# Reading a Helical, Acid-Rich Epitope with a Nanobody

The target is the TnpV protein from Gemmiger; the chain used here may be only one domain of it. The binder is a nanobody, a single antibody domain that reaches its target mainly through three loops, CDR1 to CDR3. Residues are numbered sequentially along each chain, not by an antibody scheme.

Target sequence: MDMTNLNGYLVPKMAMKETHRPPVGRIGLQREKFLQENHSLLYDKMLLDGTLYSDLKQTEQRYWEQVEQTITKLLVSNPAPDKNNDPLGWTAHMNSLQAQAAELAMPIVTSL

Starting binder sequence: EVQLVESGGGLVQAGGSLRLSCVASGIGSSLDYAAWYRQPPGNERDWVATITPSRTRYADSVKGRFTVSRDNAKNTLYLQMNSLEPEDTATYYCWDIQDFIWGQGTLVTVSS

Folding the sequences together gives this model.
């Protein structure tokens, strides 16, 4: 049991390889929550063997690369109105593409 | 809250060079996942280059001529454009992928 003791609570203290690592972003945190809630044995294994951080960061990178590539494809097939002549229409269009790209990329966050 | 401002566009003769800048401002702004797009006159936006924490990617039409880079201290994305061709004439846009923010663009005109 390598737990800390301070408050009378058993606080989990997995092997902490604390260095100056870039923090996990929003997508990585969503991946972590998914693993904790749906694959707790895998999550514990990854935490103990020190592979969790790289999994979360790799997932983020794949997610954002997919979003970029999806937006590129969607802009060809669904051109935006001119931003200068129709700024509200442009904004609505781009928000719609953003939502579609995010939805198409979400399976990356929940993949095993 | 995040704003992107492109600059560095202008008129240049074929074979010449330009360096574009995109300055990101605003609390929490980051260009960790960012891209350059261009929109030729009368055409749709085309992908040019993407930078992520681990890699850069380029459209086939610009490989070897364009280089994307980032200065984290200045929160600035750069596009170095060499051996410019008339077909590179376009408005160039910076895109912050994670915040889904686009700049207003900077015009590059390459004369023959």

The chemical problem is one of mixed demands. The site is mostly helical, and it sets acidic side chains (E65 and E68) beside polar Q61 and greasy or aromatic surface (W64, I71, L75, W90, M94). A binder must answer the charge without neglecting the grease.

The starting design divides the work. In CDR2, R55 and R57 form salt bridges with the target's E65 and E68, while S54 hydrogen-bonds to Q61. CDR1's Y33 packs on Q61 and W64. In CDR3, W95, I97, Q98 and F100 cover W64, V67, E68, I71 and Q98 of the target. Framework residues Y37, E44, W47 and W102 contribute at the edges. Every structure and every binding outcome below is a computed estimate; none has been measured.

## R55G/Q98R

The R55G/Q98R mutant is predicted to behave as a compromised binder, so the working design stays as it was. The binder's R55 held the target's E65 through a salt bridge; G55 makes no steady contact. R98 still packs on W64, as Q98 did. New contacts from Y37, W47 and T52 evidently do not compensate in the model. The likely reason is the lost charge pairing, since glycine has no side chain to offer E65, though Q98R may share the blame.

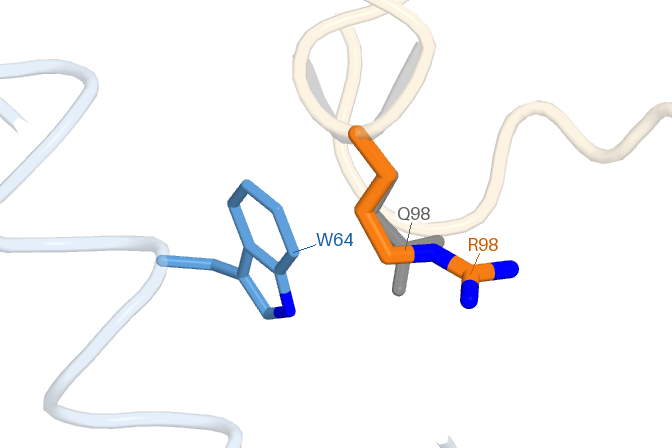
Close-up of Q98R beside the target's W64, with the old side chain gray, the new one orange and the target residue blue. Each close-up shows one of several predicted models, with close polar atoms joined by dashes; the text follows the consensus of the predictions, so the two can differ.

## T50Y/S54N

According to the prediction, T50Y/S54N makes the binder far worse at holding the target, and the working design is kept. Both residues sit in CDR2. T50 only grazes E68, while S54 hydrogen-bonds to Q61. The model finds no pose it trusts for the mutant, so its new contacts cannot be read. A bulky tyrosine may be hard to fit where a small threonine sat, but the pair does not show which mutation does the harm.

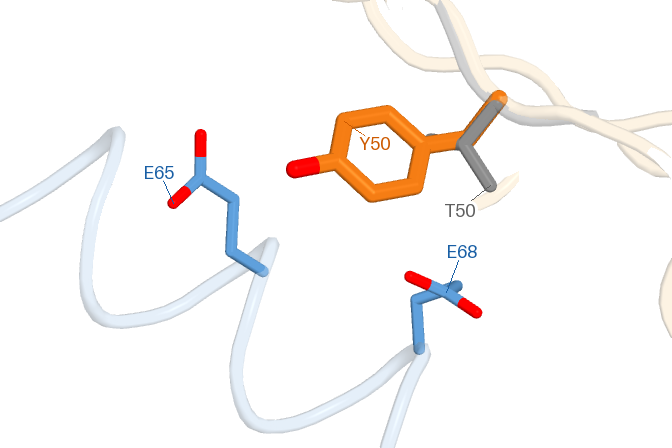
Close-up of T50Y, laid onto the earlier design's pose, with the target's E65 and E68.

## T50L/P53R

Per the model, T50L/P53R probably impairs recognition of the target severely; the working design is unchanged. T50 again starts with a marginal contact to E68, and P53 has no steady contact at all. With no dependable pose for the mutant, the contacts do not explain the size of the loss. One inference is that a greasy leucine suits the neighbourhood of acidic E68 poorly.

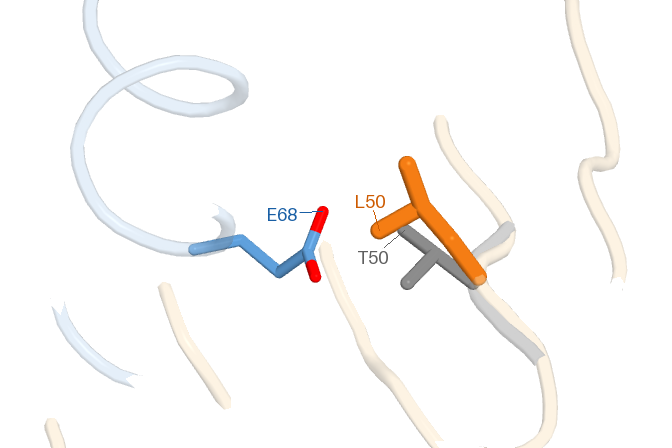
Close-up of T50L, laid onto the earlier design's pose, with the target's E68.

## R55G/R57P

Taken on its own, the R55G/R57P mutant may well bind the target far less tightly than the working design, by this prediction, and it is not carried forward. The starting arginines pair with E65 and E68. Glycine and proline carry no charge, so both salt bridges must go, which probably accounts for much of the loss. The predicted complex is too uncertain to show what replaces them.

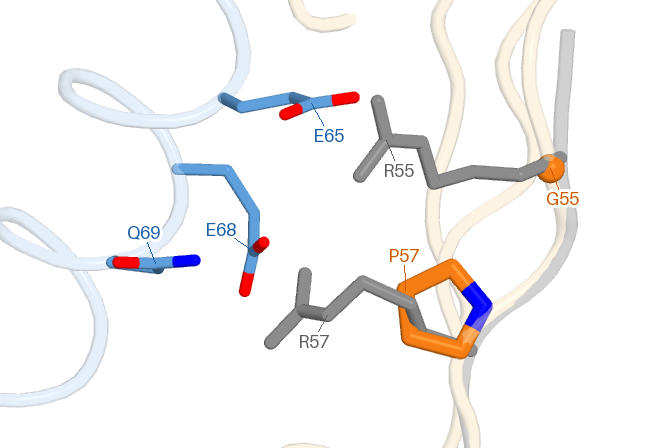
Close-up of R55G and R57P, laid onto the earlier design's pose, with the target's E65, E68 and Q69.

## R55Y/Q98F

The predicted consequence of R55Y/Q98F for complex formation with the target is a large loss, and the working design stands. R55 gives up its salt bridge with E65, and Q98 its packing on W64. On paper, F98 might have stacked on that tryptophan, but no reliable pose emerges to show it. Tyrosine cannot replace arginine's positive charge, a plausible contributor to the loss.

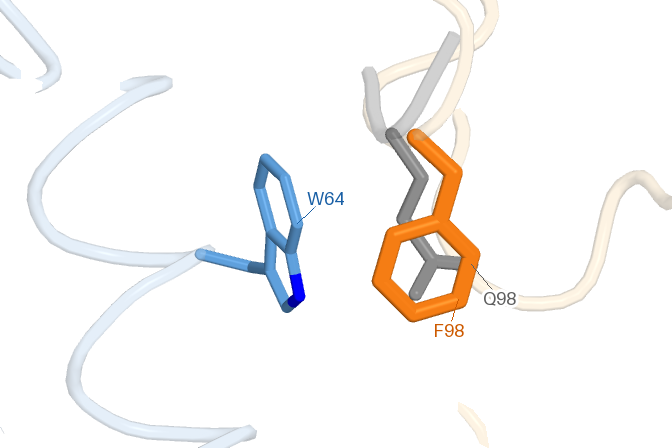
Close-up of Q98F, laid onto the earlier design's pose, with the target's W64.

## T50S/R55V

The binder bearing T50S/R55V is predicted to engage the target less tightly than the working design does, so the latter is retained. This time the contacts are legible. S50 gains a hydrogen bond to E68 and packs on it, where T50 had only brushed past. V55, however, merely grazes E65, where R55 had a salt bridge. The new polar contact probably does not repay the lost charge pair.

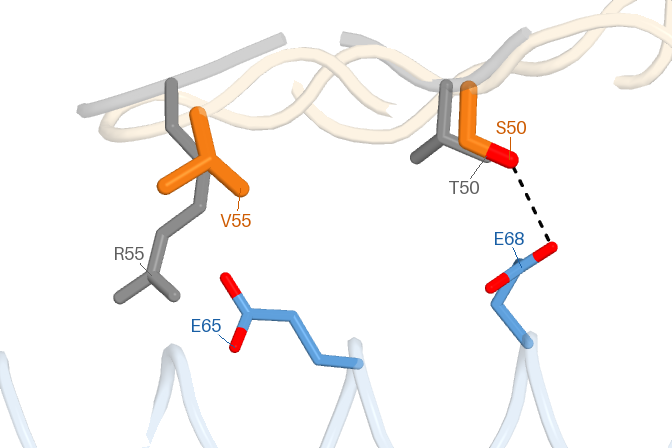
Close-up of T50S and R55V, with the target's E65 and E68.

## T50N/T52S

The T50N/T52S mutant is predicted to behave as a badly compromised binder, and the working design carries on. Both threonines are in CDR2 and make only marginal contacts, T50 with E68 and T52 with E65. The substitutions are modest and polar, and the mutant's pose is not trustworthy, so the contacts leave this result unexplained.

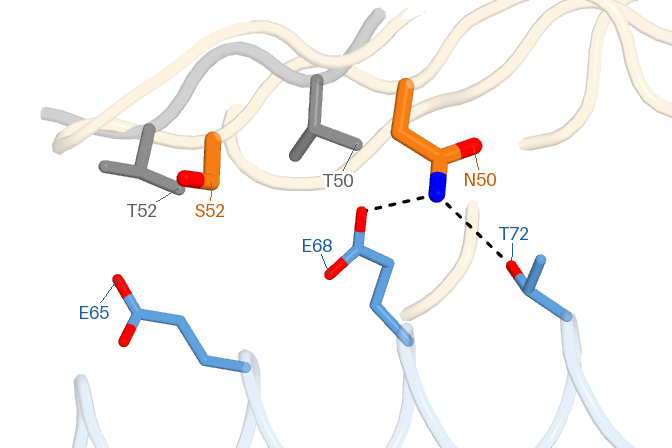
Close-up of T50N and T52S, with the target's E65, E68 and T72.

## R57K/F100Y

According to the prediction, R57K/F100Y makes the binder far worse at holding the target; the working design remains. R57 forms the salt bridge with E68, and F100 packs on V67 and Q98 of the target. Lysine keeps the positive charge, so loss of charge cannot be the explanation here. Tyrosine's added hydroxyl may sit badly in a greasy contact, but without a confident complex that stays a guess.

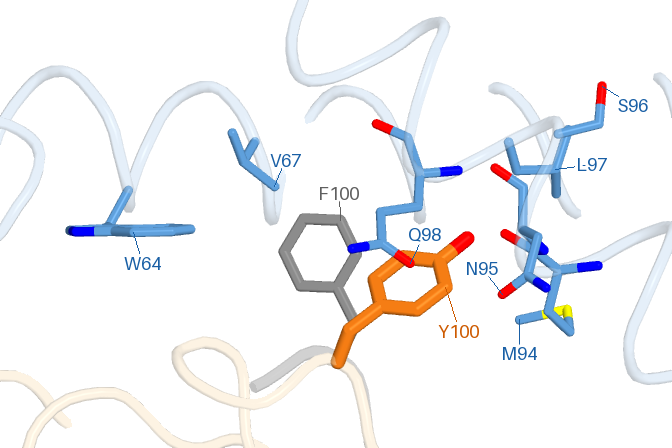
Close-up of F100Y, laid onto the earlier design's pose, with the target's W64, V67, M94, N95, S96, L97 and Q98.

## S54N/R57L

Per the model, S54N/R57L probably impairs recognition of the target severely, and the working design is kept. S54 had its hydrogen bond to Q61, R57 its salt bridge with E68. Leucine cannot form a salt bridge, which likely costs the binder something. How N54 behaves is unclear, as the model commits to no arrangement.

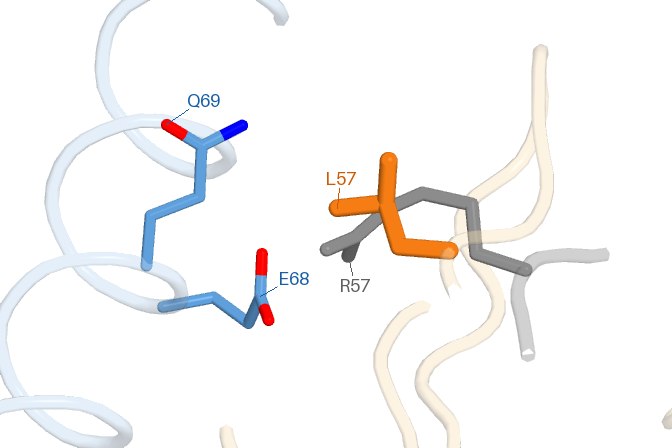
Close-up of R57L, with the target's E68 and Q69.

## T52K/R57Y

Tested on its own, the T52K/R57Y mutant may well bind the target far less tightly than the working design, the prediction suggests, and it is set aside. The pair adds a positive charge at 52, near E65, and removes one at 57, opposite E68. The new lysine evidently does not make up for the change at 57. The interface cannot be read in detail, but an uncharged tyrosine would leave E68 without its salt bridge.

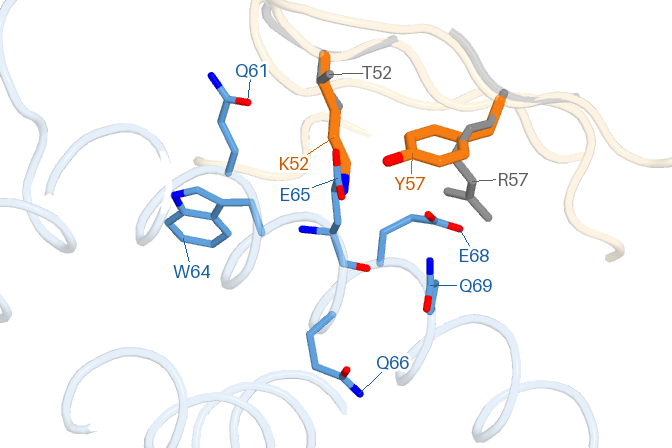
Close-up of T52K and R57Y, laid onto the earlier design's pose, with the target's Q61, W64, E65, Q66, E68 and Q69.

## T50H/S54Y

The predicted consequence of T50H/S54Y for complex formation with the target is a large loss, leaving the working design in place. T50 touches E68 only lightly, and S54 hydrogen-bonds to Q61. Both replacements are much larger than the originals, so crowding is a reasonable suspicion, though the unsettled pose cannot confirm it.

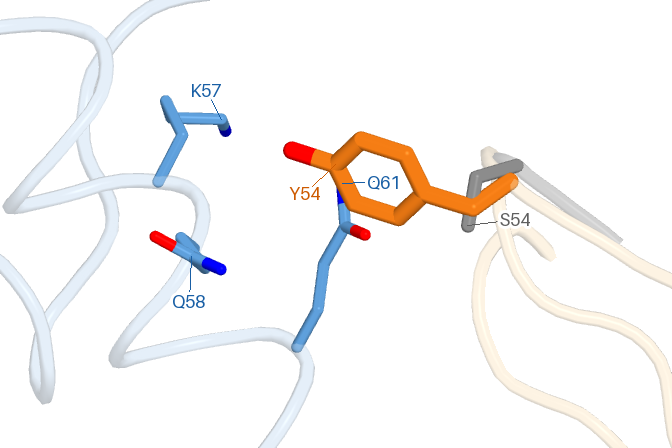
Close-up of S54Y, laid onto the earlier design's pose, with the target's K57, Q58 and Q61.

## T52I/Q98E

The binder bearing T52I/Q98E is predicted to engage the target more tightly than the working design does, and it becomes the new working design. The direct changes look small: I52 grazes Q61 and E65, and E98 packs on W64 just as Q98 did. Nearby, P53 now packs on Q61, and the backbone of S54 adds a hydrogen bond to the same residue. Better engagement of Q61 may explain the gain, but the credit cannot be divided between the two mutations.

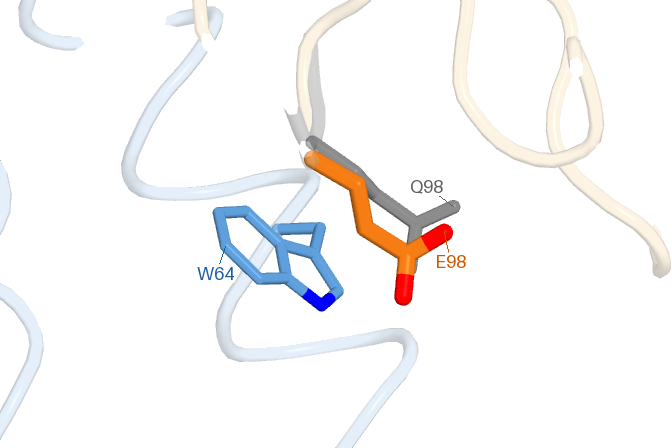
Close-up of Q98E, with the target's W64.

## S54L/W95L

The S54L/W95L mutant is predicted to behave as an improved binder, and it replaces the working design. L54 gives up the serine side chain's hydrogen bond to Q61 but packs on that residue, while the backbone hydrogen bond persists. In CDR3, W95 had packed on E68 and I71; L95 makes no steady contact. Y37 gains a hydrogen bond to the backbone of E68. Leucine's larger greasy surface at 54 may help, whereas the tryptophan seems dispensable in this combination.

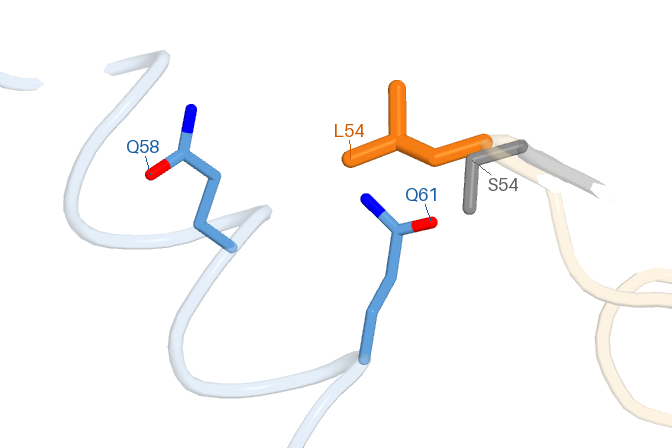
Close-up of S54L, with the target's Q58 and Q61.

## P53Y/E98Y

According to the prediction, P53Y/E98Y makes the binder far worse at holding the target, so the working design is unchanged. P53 had been packing on Q61 and E98 on W64. Two bulky aromatics now take their places, and the model can no longer place the binder with confidence. Extra size may be the difficulty, but neither mutation is isolated.

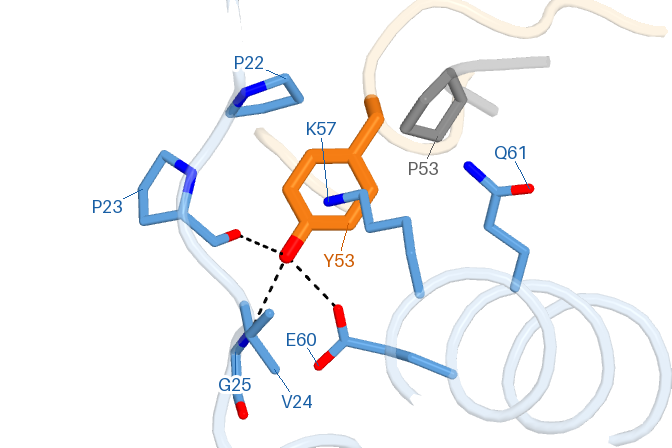
Close-up of P53Y, with the target's P22, P23, V24, G25, K57, E60 and Q61.

## Y33F/I97M

Per the model, Y33F/I97M probably impairs recognition of the target severely, and the working design is kept. Y33 had hydrogen-bonded to E60 and packed on E60, Q61 and W64; F33 keeps only W64. M97 holds W64 and E68 but loses V67. Y37 also loses its hydrogen bond to the backbone of E68 and its packing on T72. Phenylalanine lacks tyrosine's hydroxyl, which fits the missing bond to E60.

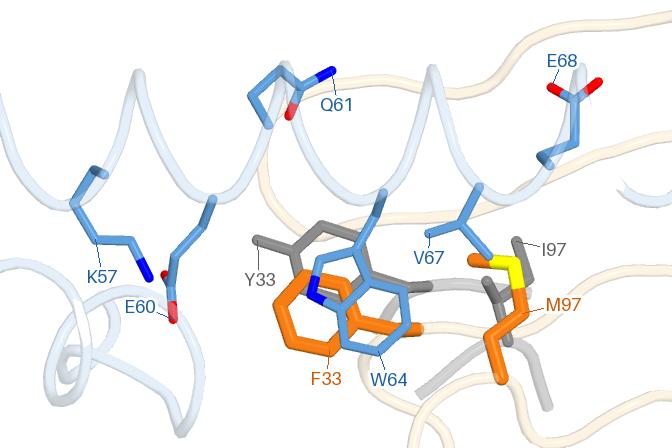
Close-up of Y33F and I97M, with the target's K57, E60, Q61, W64, V67 and E68.

## I52S/E98Q

Taken on its own, the I52S/E98Q mutant may well bind the target more tightly than the working design, according to the model, and it is carried forward. S52 hydrogen-bonds to Q61, where I52 had only grazed it, and Q98 keeps the packing on W64. Elsewhere, Y33 hydrogen-bonds to the backbone of Q61, and L54 packs on Q58. A small polar side chain probably suits polar Q61 better than isoleucine does, though E98Q may also contribute.

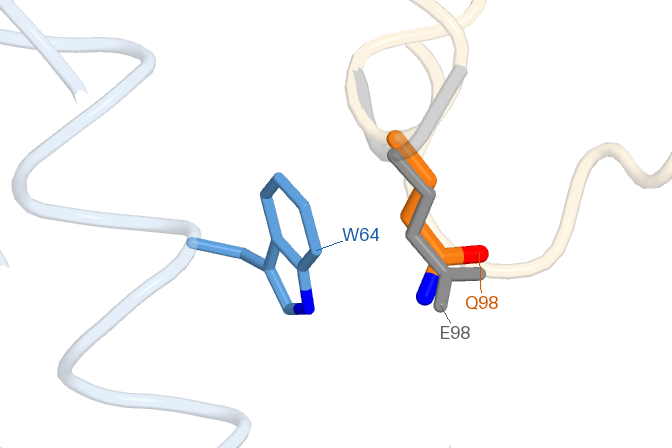
Close-up of E98Q, with the target's W64.

## Y33H/F100H

The predicted consequence of Y33H/F100H for complex formation with the target is a large loss, and the working design stands. H33 still packs on W64 but loses contact with Q61, including the hydrogen bond to its backbone. H100 keeps Q98 of the target but drops I71 and M94. New contacts from R45 and W102 do not offset this. Histidine is more polar than phenylalanine, a likely handicap against I71 and M94.

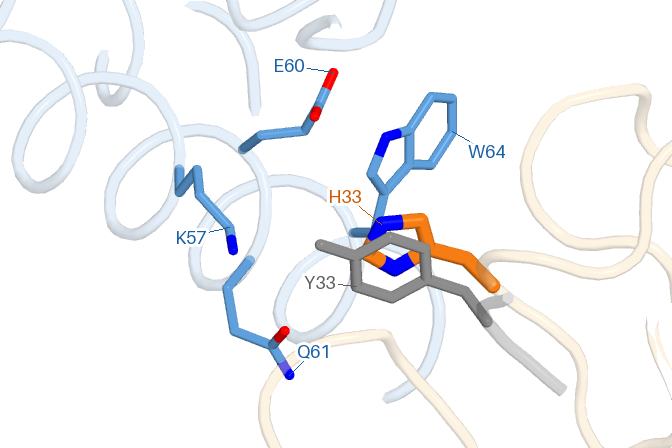
Close-up of Y33H, with the target's K57, E60, Q61 and W64.

## The best design

The I52S/E98Q mutant is the overall best, and it is predicted to be far better than the starting design. It differs from the start by T52S, S54L and W95L; position 98 has returned to glutamine.

Final binder sequence: EVQLVESGGGLVQAGGSLRLSCVASGIGSSLDYAAWYRQPPGNERDWVATISPLRTRYADSVKGRFTVSRDNAKNTLYLQMNSLEPEDTATYYCLDIQDFIWGQGTLVTVSS

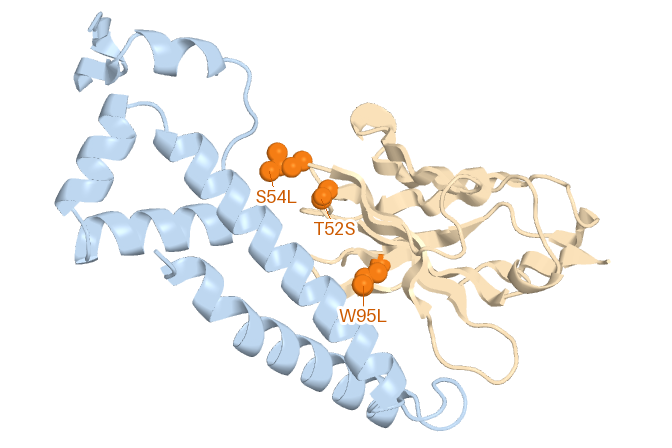
The whole final complex, with the target pale blue, the binder pale orange and the side chains that differ from the start shown as orange spheres.

## What this target wants from a binder

The predictions favor positive charge opposite the acids. R55 pairs with E65 and R57 with E68, and no replacement tried at either position came out ahead. At 57 even lysine fared badly, though alongside F100Y, so arginine looks the safer choice.

Around Q61, they favor a close, mixed contact: serine at 52, leucine at 54 and tyrosine at 33. Asparagine and tyrosine at 54 appeared only in losing pairs, as did phenylalanine and histidine at 33. Position 52 depends on context, since serine also appeared in a losing pair with T50N. Threonine at 50, which hydrogen-bonds to E68 in the final model, was never bettered, and neither arginine nor tyrosine at 53 helped.

Against the greasier surface, I97 and F100 are worth keeping. F100 covers I71 and M94, and both more polar substitutes came in losing pairs. At 98, glutamine and glutamate each featured in gains, while arginine, phenylalanine and tyrosine did not. Tryptophan at 95 seems expendable. The framework contacts from Y37, E44, W47 and W102 were never mutated, so their importance is untested.

What to avoid, on these predictions, is giving up the arginines, crowding CDR2 with bulky side chains at 50, 53 or 54, or trimming Y33 and F100. Because every mutant carried two mutations, these remain leanings about positions, not proofs about single residues.